# Designing a nanobody against a penicillinase repressor

Target, a penicillinase repressor from Halobacteria: MTMRDQIWNAALEQLVAKGKFKAAEVMDELDLSERQRQTVRRTLRQLEEQGWLSRESKQSGIWRLGKKGRMLLNVSEDTIDESRE

Starting nanobody: QVQLVESGGGLVQAGGSLRLSCTASGRTGSIKYMAWFRQAPGKERDRVSAITLSSGTTWYHDSVKGRFTISRDNAKNTVYLQMNSLKPEDTAVYYCAADEYLLFIVLGSADYWGQGTQVTVSS

Here is the predicted structure of the unmutated complex.
């Protein structure tokens, strides 16, 4: 898997589990260092541009599924597994 | 080298229930996700439900949400699909699948597949 695919896979795990994530959670899951933070940020912006992810604004640190991602997973915000506490 | 064996399929009347099981054997240490797919006659195989084995986090296709429940027993390397309120449109061959990556399951693929078990729901 490419680094992009690894970041996307880690993001998907968070999105399925909690419906949203912060970049730090992806970095922790992949055991990435601060030097790789810009690579993660750039990758998340690319996924947003492609429609897989979205944010409330460009200043937001909270990522969620974009329109294309919701269509792929066939989920609404209400379909996130609430039994996981 | 993972083998997946499904069981529990059969014929049931609409409104009825069935419970499918899938047991993984072999070198299962790399598997992090298990999933159910189904293929109805004349249609492509489609995702039904998935589970993260370590956390128990689940995903469901909207067409089965509220009716189907995926669960796991990690000690037995087994996942289950409890299917309630069955409809004729649920008639399909149900496949167990497993992968190291959620991304591929979401895209409709997996490294390992079972042989499938037939579920037939009569009206």
């Amino acid at each position: 898997m490419t680094m992009r695919d690894q970041i996307w896979n880690a993001a998907l795990e968070q999105l399925v589990a909690k419906g949203k994530f912060k970049a730090a959670e992806v970095m922790d899951e992949l055991d990435l260092s601060e030097r790789q933070r810009q690579t993660v940020r750039r990758t998340l912006r690319q996924l947003e541009e492609q429609g897989w992810l979205s944010r409330e604004s460009k200043q937001s640190g909270i990522w969620r599924l974009g329109k294309k991602g919701r269509m792929l997973l066939n989920v609404s915000e209400d379909t996130i597994d609430e039994s996981r506490e | 080298q993972v083998q997946l064996v499904e069981s529990g399929g059969g014929l049931v009347q609409a409104g009825g229930s069935l419970r499918l099981s899938c047991t993984a054997s072999g070198r299962t240490g790399s598997i992090k996700y298990m999933a159910w797919f189904r293929q109805a006659p004349g249609k492509e195989r489609d995702r039904v439900s998935a589970i993260t084995l370590s956390s128990g986090t689940t995903w469901y296709h909207d067409s089965v949400k509220g009716r189907f429940t995926i669960s796991r027993d990690n000690a037995k390397n087994t996942v289950y699909l409890q299917m309630n309120s069955l409809k004729p449109e649920d008639t399909a061959v149900y496949y167990c699948a497993a992968d190291e990556y959620l991304l591929f399951i979401v895209l409709g693929s997996a490294d390992y597949w079972g042989q499938g078990t037939q579920v037939t729901v009569s009206s």

The site includes a target helix running from Asp5 to Ala17 and a second patch around Leu72, Leu73 and Asn74. The binder's CDR loops cover the helix, while its framework and parts of CDR2 and CDR3 meet the second patch. Numbering is sequential along each chain and follows no antibody scheme.

All structures and binding effects here are computed, not measured. Each variant is compared with the working design, the best so far.

## 1. T52F+W59L

What happens to binding when the nanobody carries T52F+W59L?

Prediction: Binding probably improves greatly, and both CDR2 substitutions are kept. Phe52 rests against target Glu13 and Val16, where threonine had no steady contact. Leu59 gives up tryptophan's hydrogen bond to target Leu73, but framework Arg47 and Asp62 gain bonds to the target backbone. The smaller leucine may let the framework settle closer, though neither substitution is tested alone here.

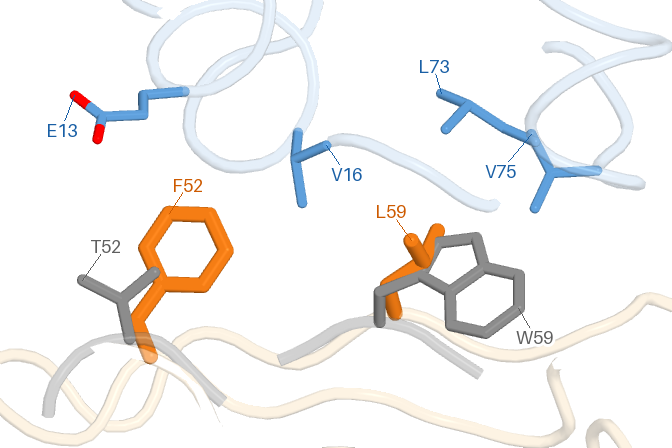
T52F+W59L near target Glu13, Val16, Leu73 and Val75, with old side chains gray, new ones orange and target residues blue. Dashes in these pictures mark polar contacts in a single prediction; the description keeps to bonds found in a majority of the models.

## 2. T57Y+F104L

How does the T57Y+F104L variant bind compared with the working design?

Prediction: It binds far more weakly. In CDR2, Thr57 touches target Val16 and Ala17, whereas tyrosine keeps only Ala17. In CDR3, Leu104 loses phenylalanine's contact with target Met1. Framework Asp62 also loses contacts, and either substitution could be responsible.

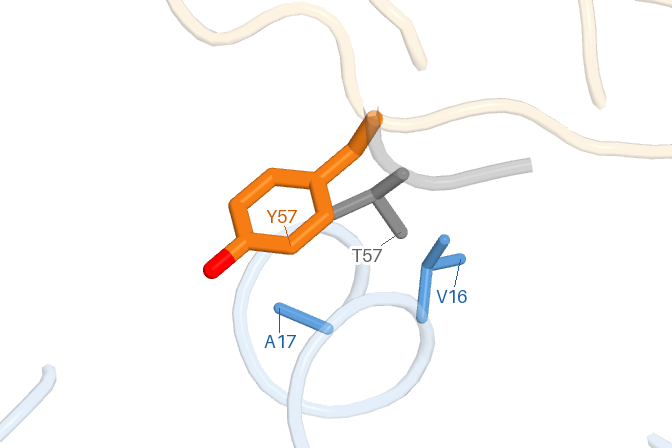
T57Y beside target Val16 and Ala17.

## 3. F52Y+L102P

Is the F52Y+L102P variant a stronger or weaker binder than the working design?

Prediction: Much weaker. The backbone of CDR3 Leu102 hydrogen-bonds to target Asn9. Proline still lies against the helix but loses that bond, plausibly because it has no backbone NH. Binder Tyr52 loses phenylalanine's contacts, and the nanobody shifts.

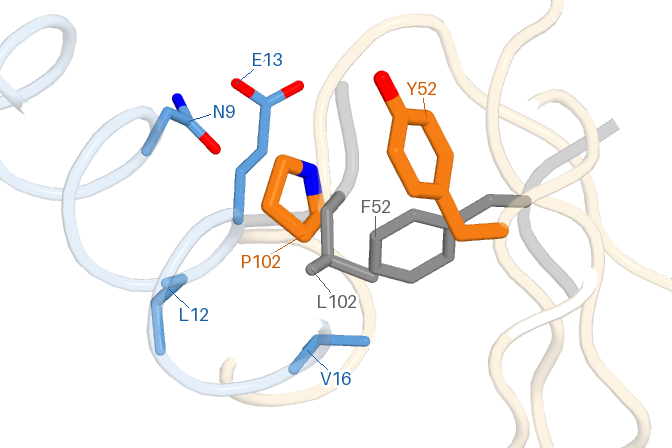
F52Y+L102P with target Asn9, Leu12, Glu13 and Val16.

## 4. Y33K

What is the expected binding outcome of Y33K?

Prediction: Probably greatly diminished binding. Tyr33 in CDR1 both leans on target Glu13 and hydrogen-bonds to it. Lysine could in principle pair with glutamate, yet this variant cannot be placed reliably on the target. Charge apparently does not replace the ring and its hydroxyl.

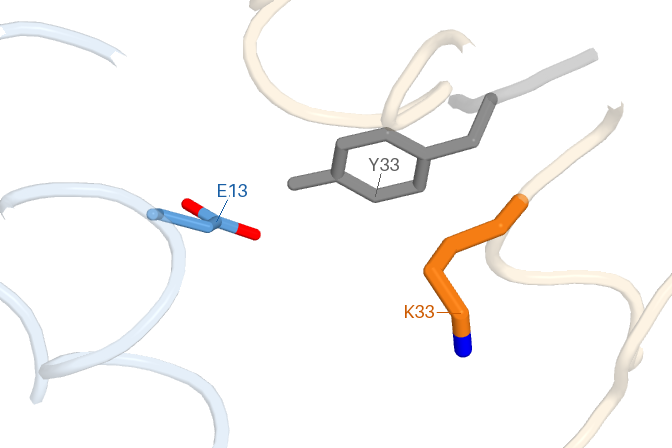
Y33K beside target Glu13.

## 5. Y101F+L103A

Statement: Y101F+L103A would impair recognition of the target. True?

Prediction: True, recognition would be severely impaired. In CDR3, Phe101 retains tyrosine's contacts with target Met1 and Asn9. Ala103 keeps its backbone bond to Asn9 but loses leucine's packing against target Asp5, Trp8, Asn9 and Leu12. That loss is the likelier cause, although the pair does not isolate it.

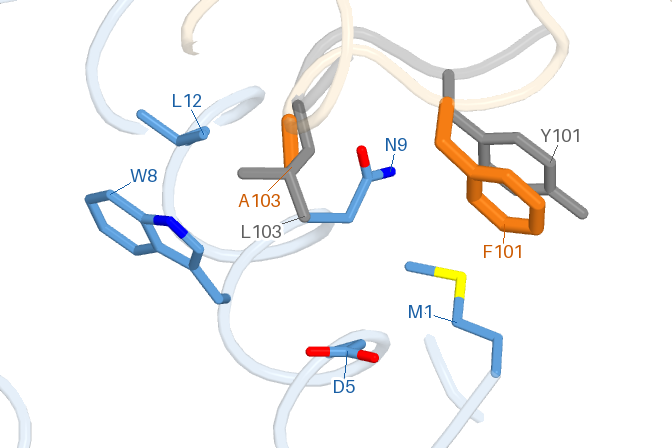
Y101F+L103A with target Met1, Asp5, Trp8, Asn9 and Leu12.

## 6. F52H+Y101G

What happens to binding when the nanobody carries F52H+Y101G?

Prediction: Binding probably deteriorates sharply. Binder His52 loses contact with target Glu13 and Val16. Binder Gly101 only grazes target Asn9, where tyrosine covered both Met1 and Asn9. Glycine may also loosen CDR3.

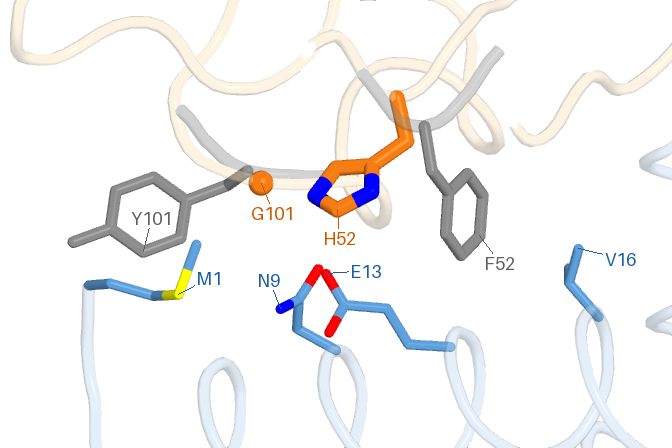
F52H+Y101G with target Met1, Asn9, Glu13 and Val16.

## 7. A110P

How does the A110P variant bind compared with the working design?

Prediction: It binds more tightly and becomes the working design. Neither residue at this CDR3 position steadily touches the target, so contacts do not explain the gain. Proline may stiffen the loop in a useful shape.

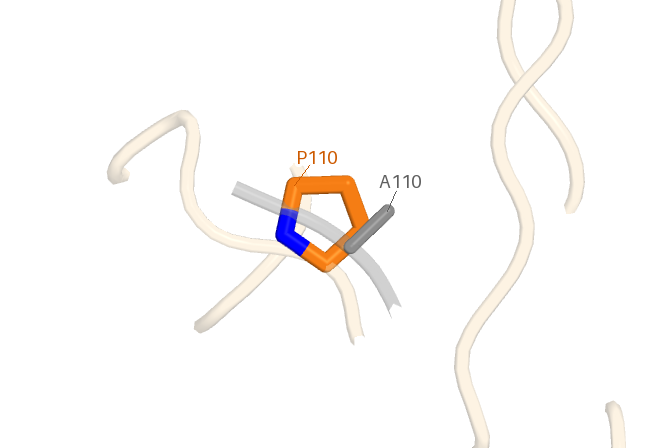
A110P, with no target residue near enough to draw.

## 8. T58S+L102G

Is the T58S+L102G variant a stronger or weaker binder than the working design?

Prediction: Much weaker, with no dependable placement on the target. Binder Thr58 in CDR2 only brushes target Val16, whereas Leu102 lies against target Leu12 and Glu13. Removing leucine's side chain seems the larger disturbance, but the effects are not separated.

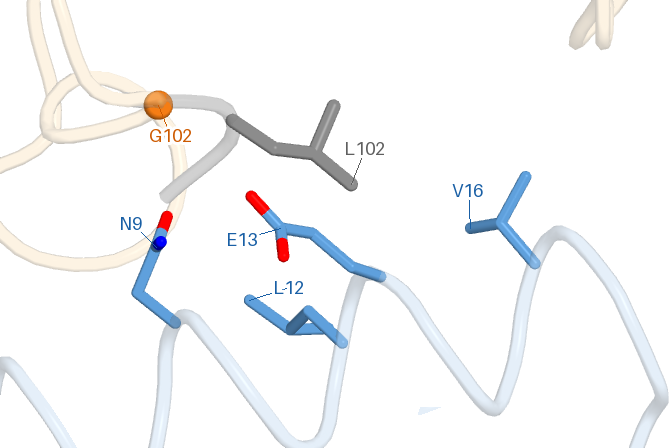
L102G, overlaid on the earlier design's pose, with target Asn9, Leu12, Glu13 and Val16.

## 9. Y33N+Y101L

What is the expected binding outcome of Y33N+Y101L?

Prediction: Probably much poorer binding. Binder Leu101 still meets target Met1 and Asn9, but Asn33 loses the hydrogen bond and packing with target Glu13, as though too short to reach. Binder Leu102 also leaves Glu13. Both substitutions may contribute.

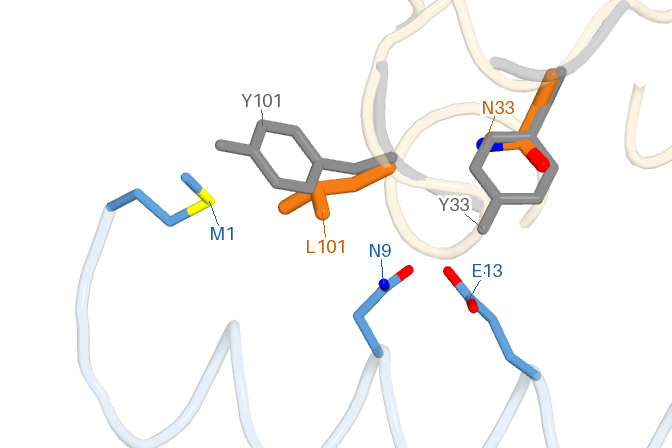
Y33N+Y101L with target Met1, Asn9 and Glu13.

## 10. L107Q

Statement: L107Q would impair recognition of the target. True?

Prediction: True, and severely. CDR3 trades leucine's nonpolar contact with target Leu72 for glutamine's hydrogen bond to target Asp5. The nanobody shifts, and its Lys32 forms a salt bridge with target Glu13 while its Tyr33 lets go. The new polar contacts apparently cannot compensate.

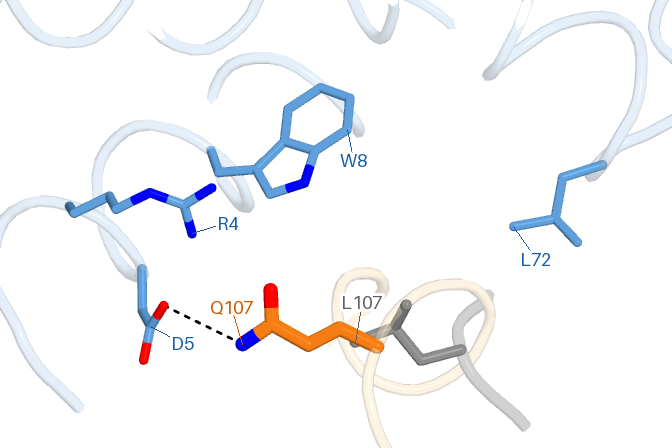
L107Q with target Arg4, Asp5, Trp8 and Leu72.

## 11. Y33K

What happens to binding when Y33K is tried with binder Pro110 in place?

Prediction: Binding probably deteriorates greatly again. No reliable arrangement of the complex emerges, reinforcing the inference that binder Tyr33's hold on target Glu13 helps position the nanobody.

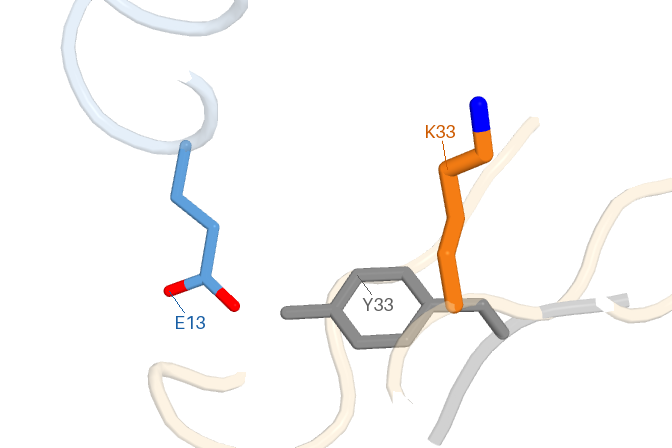
Y33K next to target Glu13.

## 12. F52T+P110A

How does the F52T+P110A variant bind compared with the working design?

Prediction: It binds more weakly. Binder Thr52 loses the packing against target Glu13 and Val16, while position 110 remains without steady contact. Since this also undoes the favorable proline, the decline does not show that phenylalanine is needed.

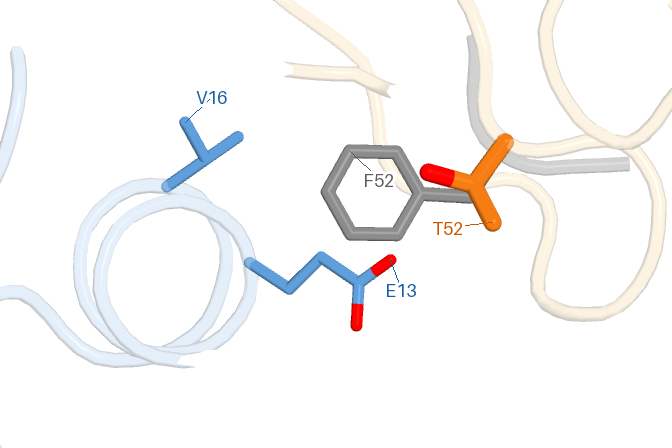
F52T beside target Glu13 and Val16.

## 13. F52Y+L103W

Is the F52Y+L103W variant a stronger or weaker binder than the working design?

Prediction: Much weaker. Binder Trp103 hydrogen-bonds to target Asp5 and reaches target Trp52, but leaves Leu12. The nanobody shifts, its Tyr52 finds no steady contact, and its Arg47 loses bonds to target Leu72 and Leu73. Tryptophan may be too bulky, though it is not tested alone.

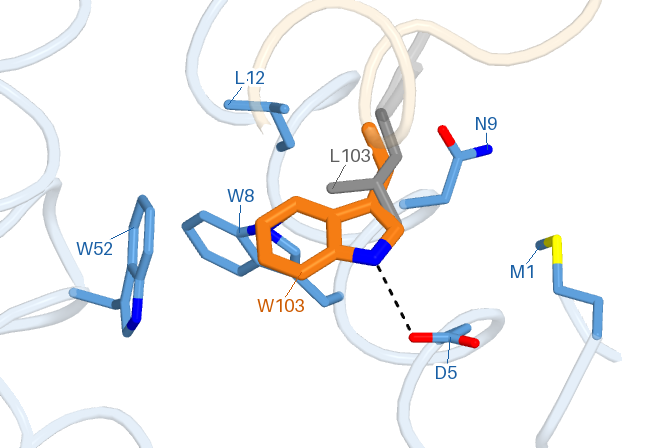
L103W with target Met1, Asp5, Trp8, Asn9, Leu12 and Trp52.

## 14. L103Q

What is the expected binding outcome of L103Q?

Prediction: Probably greatly diminished binding. Glutamine keeps the backbone bond to target Asn9 and adds a hydrogen bond to the backbone of Asp5, but loses leucine's packing against target Trp8 and Leu12. This single substitution suggests that covering those nonpolar side chains matters more than another hydrogen bond.

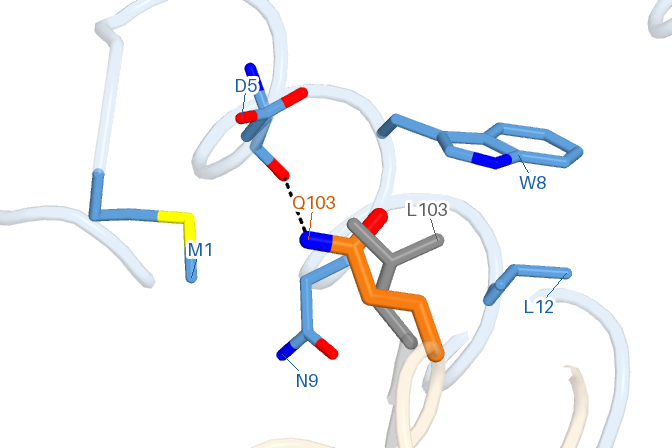
L103Q with target Met1, Asp5, Trp8, Asn9 and Leu12.

## 15. T57Y

Statement: T57Y would impair recognition of the target. True?

Prediction: True, recognition would be impaired. Tyrosine keeps target Ala17 and reaches Arg84 but loses Val16, while binder Asp62 loses its bond to target Ser76. Compact threonine seems to fit this part of the helix better.

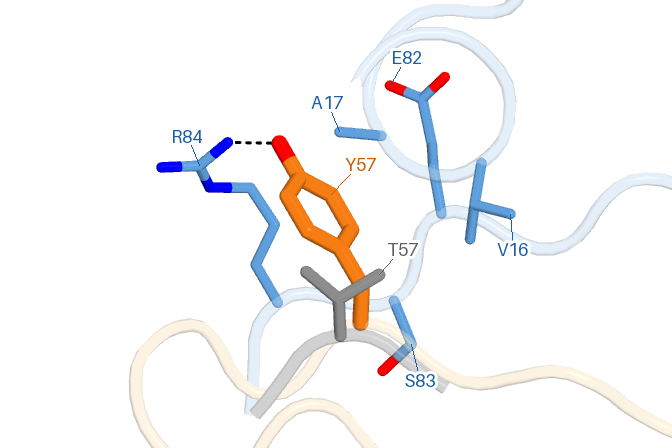
T57Y with target Val16, Ala17, Glu82, Ser83 and Arg84.

## 16. F52N+F104R

What happens to binding when the nanobody carries F52N+F104R?

Prediction: Binding probably improves, and both substitutions are kept. Binder Asn52 gives up the packing against target Glu13 and Val16, and Arg104 only skims target Met1, where phenylalanine rested. Contacts do not explain the gain, and neither substitution can be credited alone.

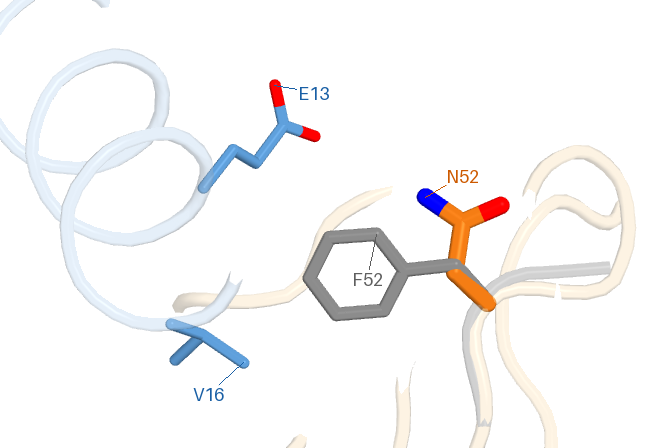
F52N beside target Glu13 and Val16.

## The resulting design

The best design overall carries T52N+W59L+F104R+A110P. It is predicted to bind far better than the starting nanobody, with a confidently modelled interface.

Final sequence: QVQLVESGGGLVQAGGSLRLSCTASGRTGSIKYMAWFRQAPGKERDRVSAINLSSGTTLYHDSVKGRFTISRDNAKNTVYLQMNSLKPEDTAVYYCAADEYLLRIVLGSPDYWGQGTQVTVSS

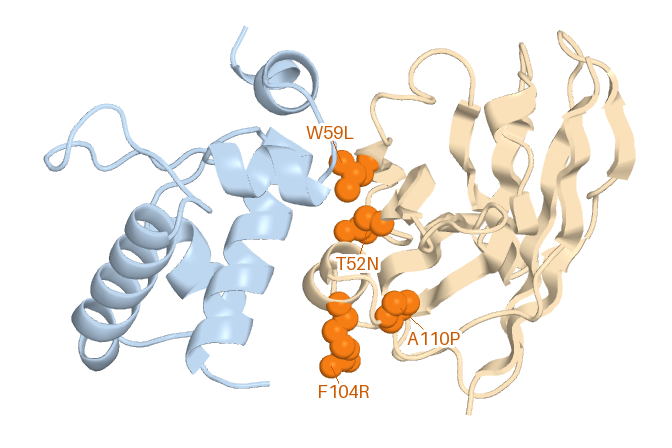
The final complex, with the target pale blue, the binder pale orange and side chains that differ from the start as orange spheres.

## What this target wants

The predictions favor a nonpolar CDR3 surface: leucine at 103 against target Trp8 and Leu12, at 102 against Leu12 and Glu13, and at 107 against Leu72. They also favor keeping the backbone bonds from binder 102 and 103 to target Asn9, tyrosine at 33 for target Glu13, and compact threonine at 57 for target Val16 and Ala17. Binder Tyr101 covers target Met1 and Asn9, though it is never varied alone. Framework Arg47 and Asp62 bond to the backbone of the second patch.

The predicted gains come with Leu59, Pro110 and the Asn52 and Arg104 pair, all outside the binder's main contacts. The predictions argue against lysine at 33, tyrosine at 57 and glutamine at 103 or 107. Less directly, paired substitutions warn against glycine at 101 or 102, proline at 102, and a much smaller or larger side chain at 103.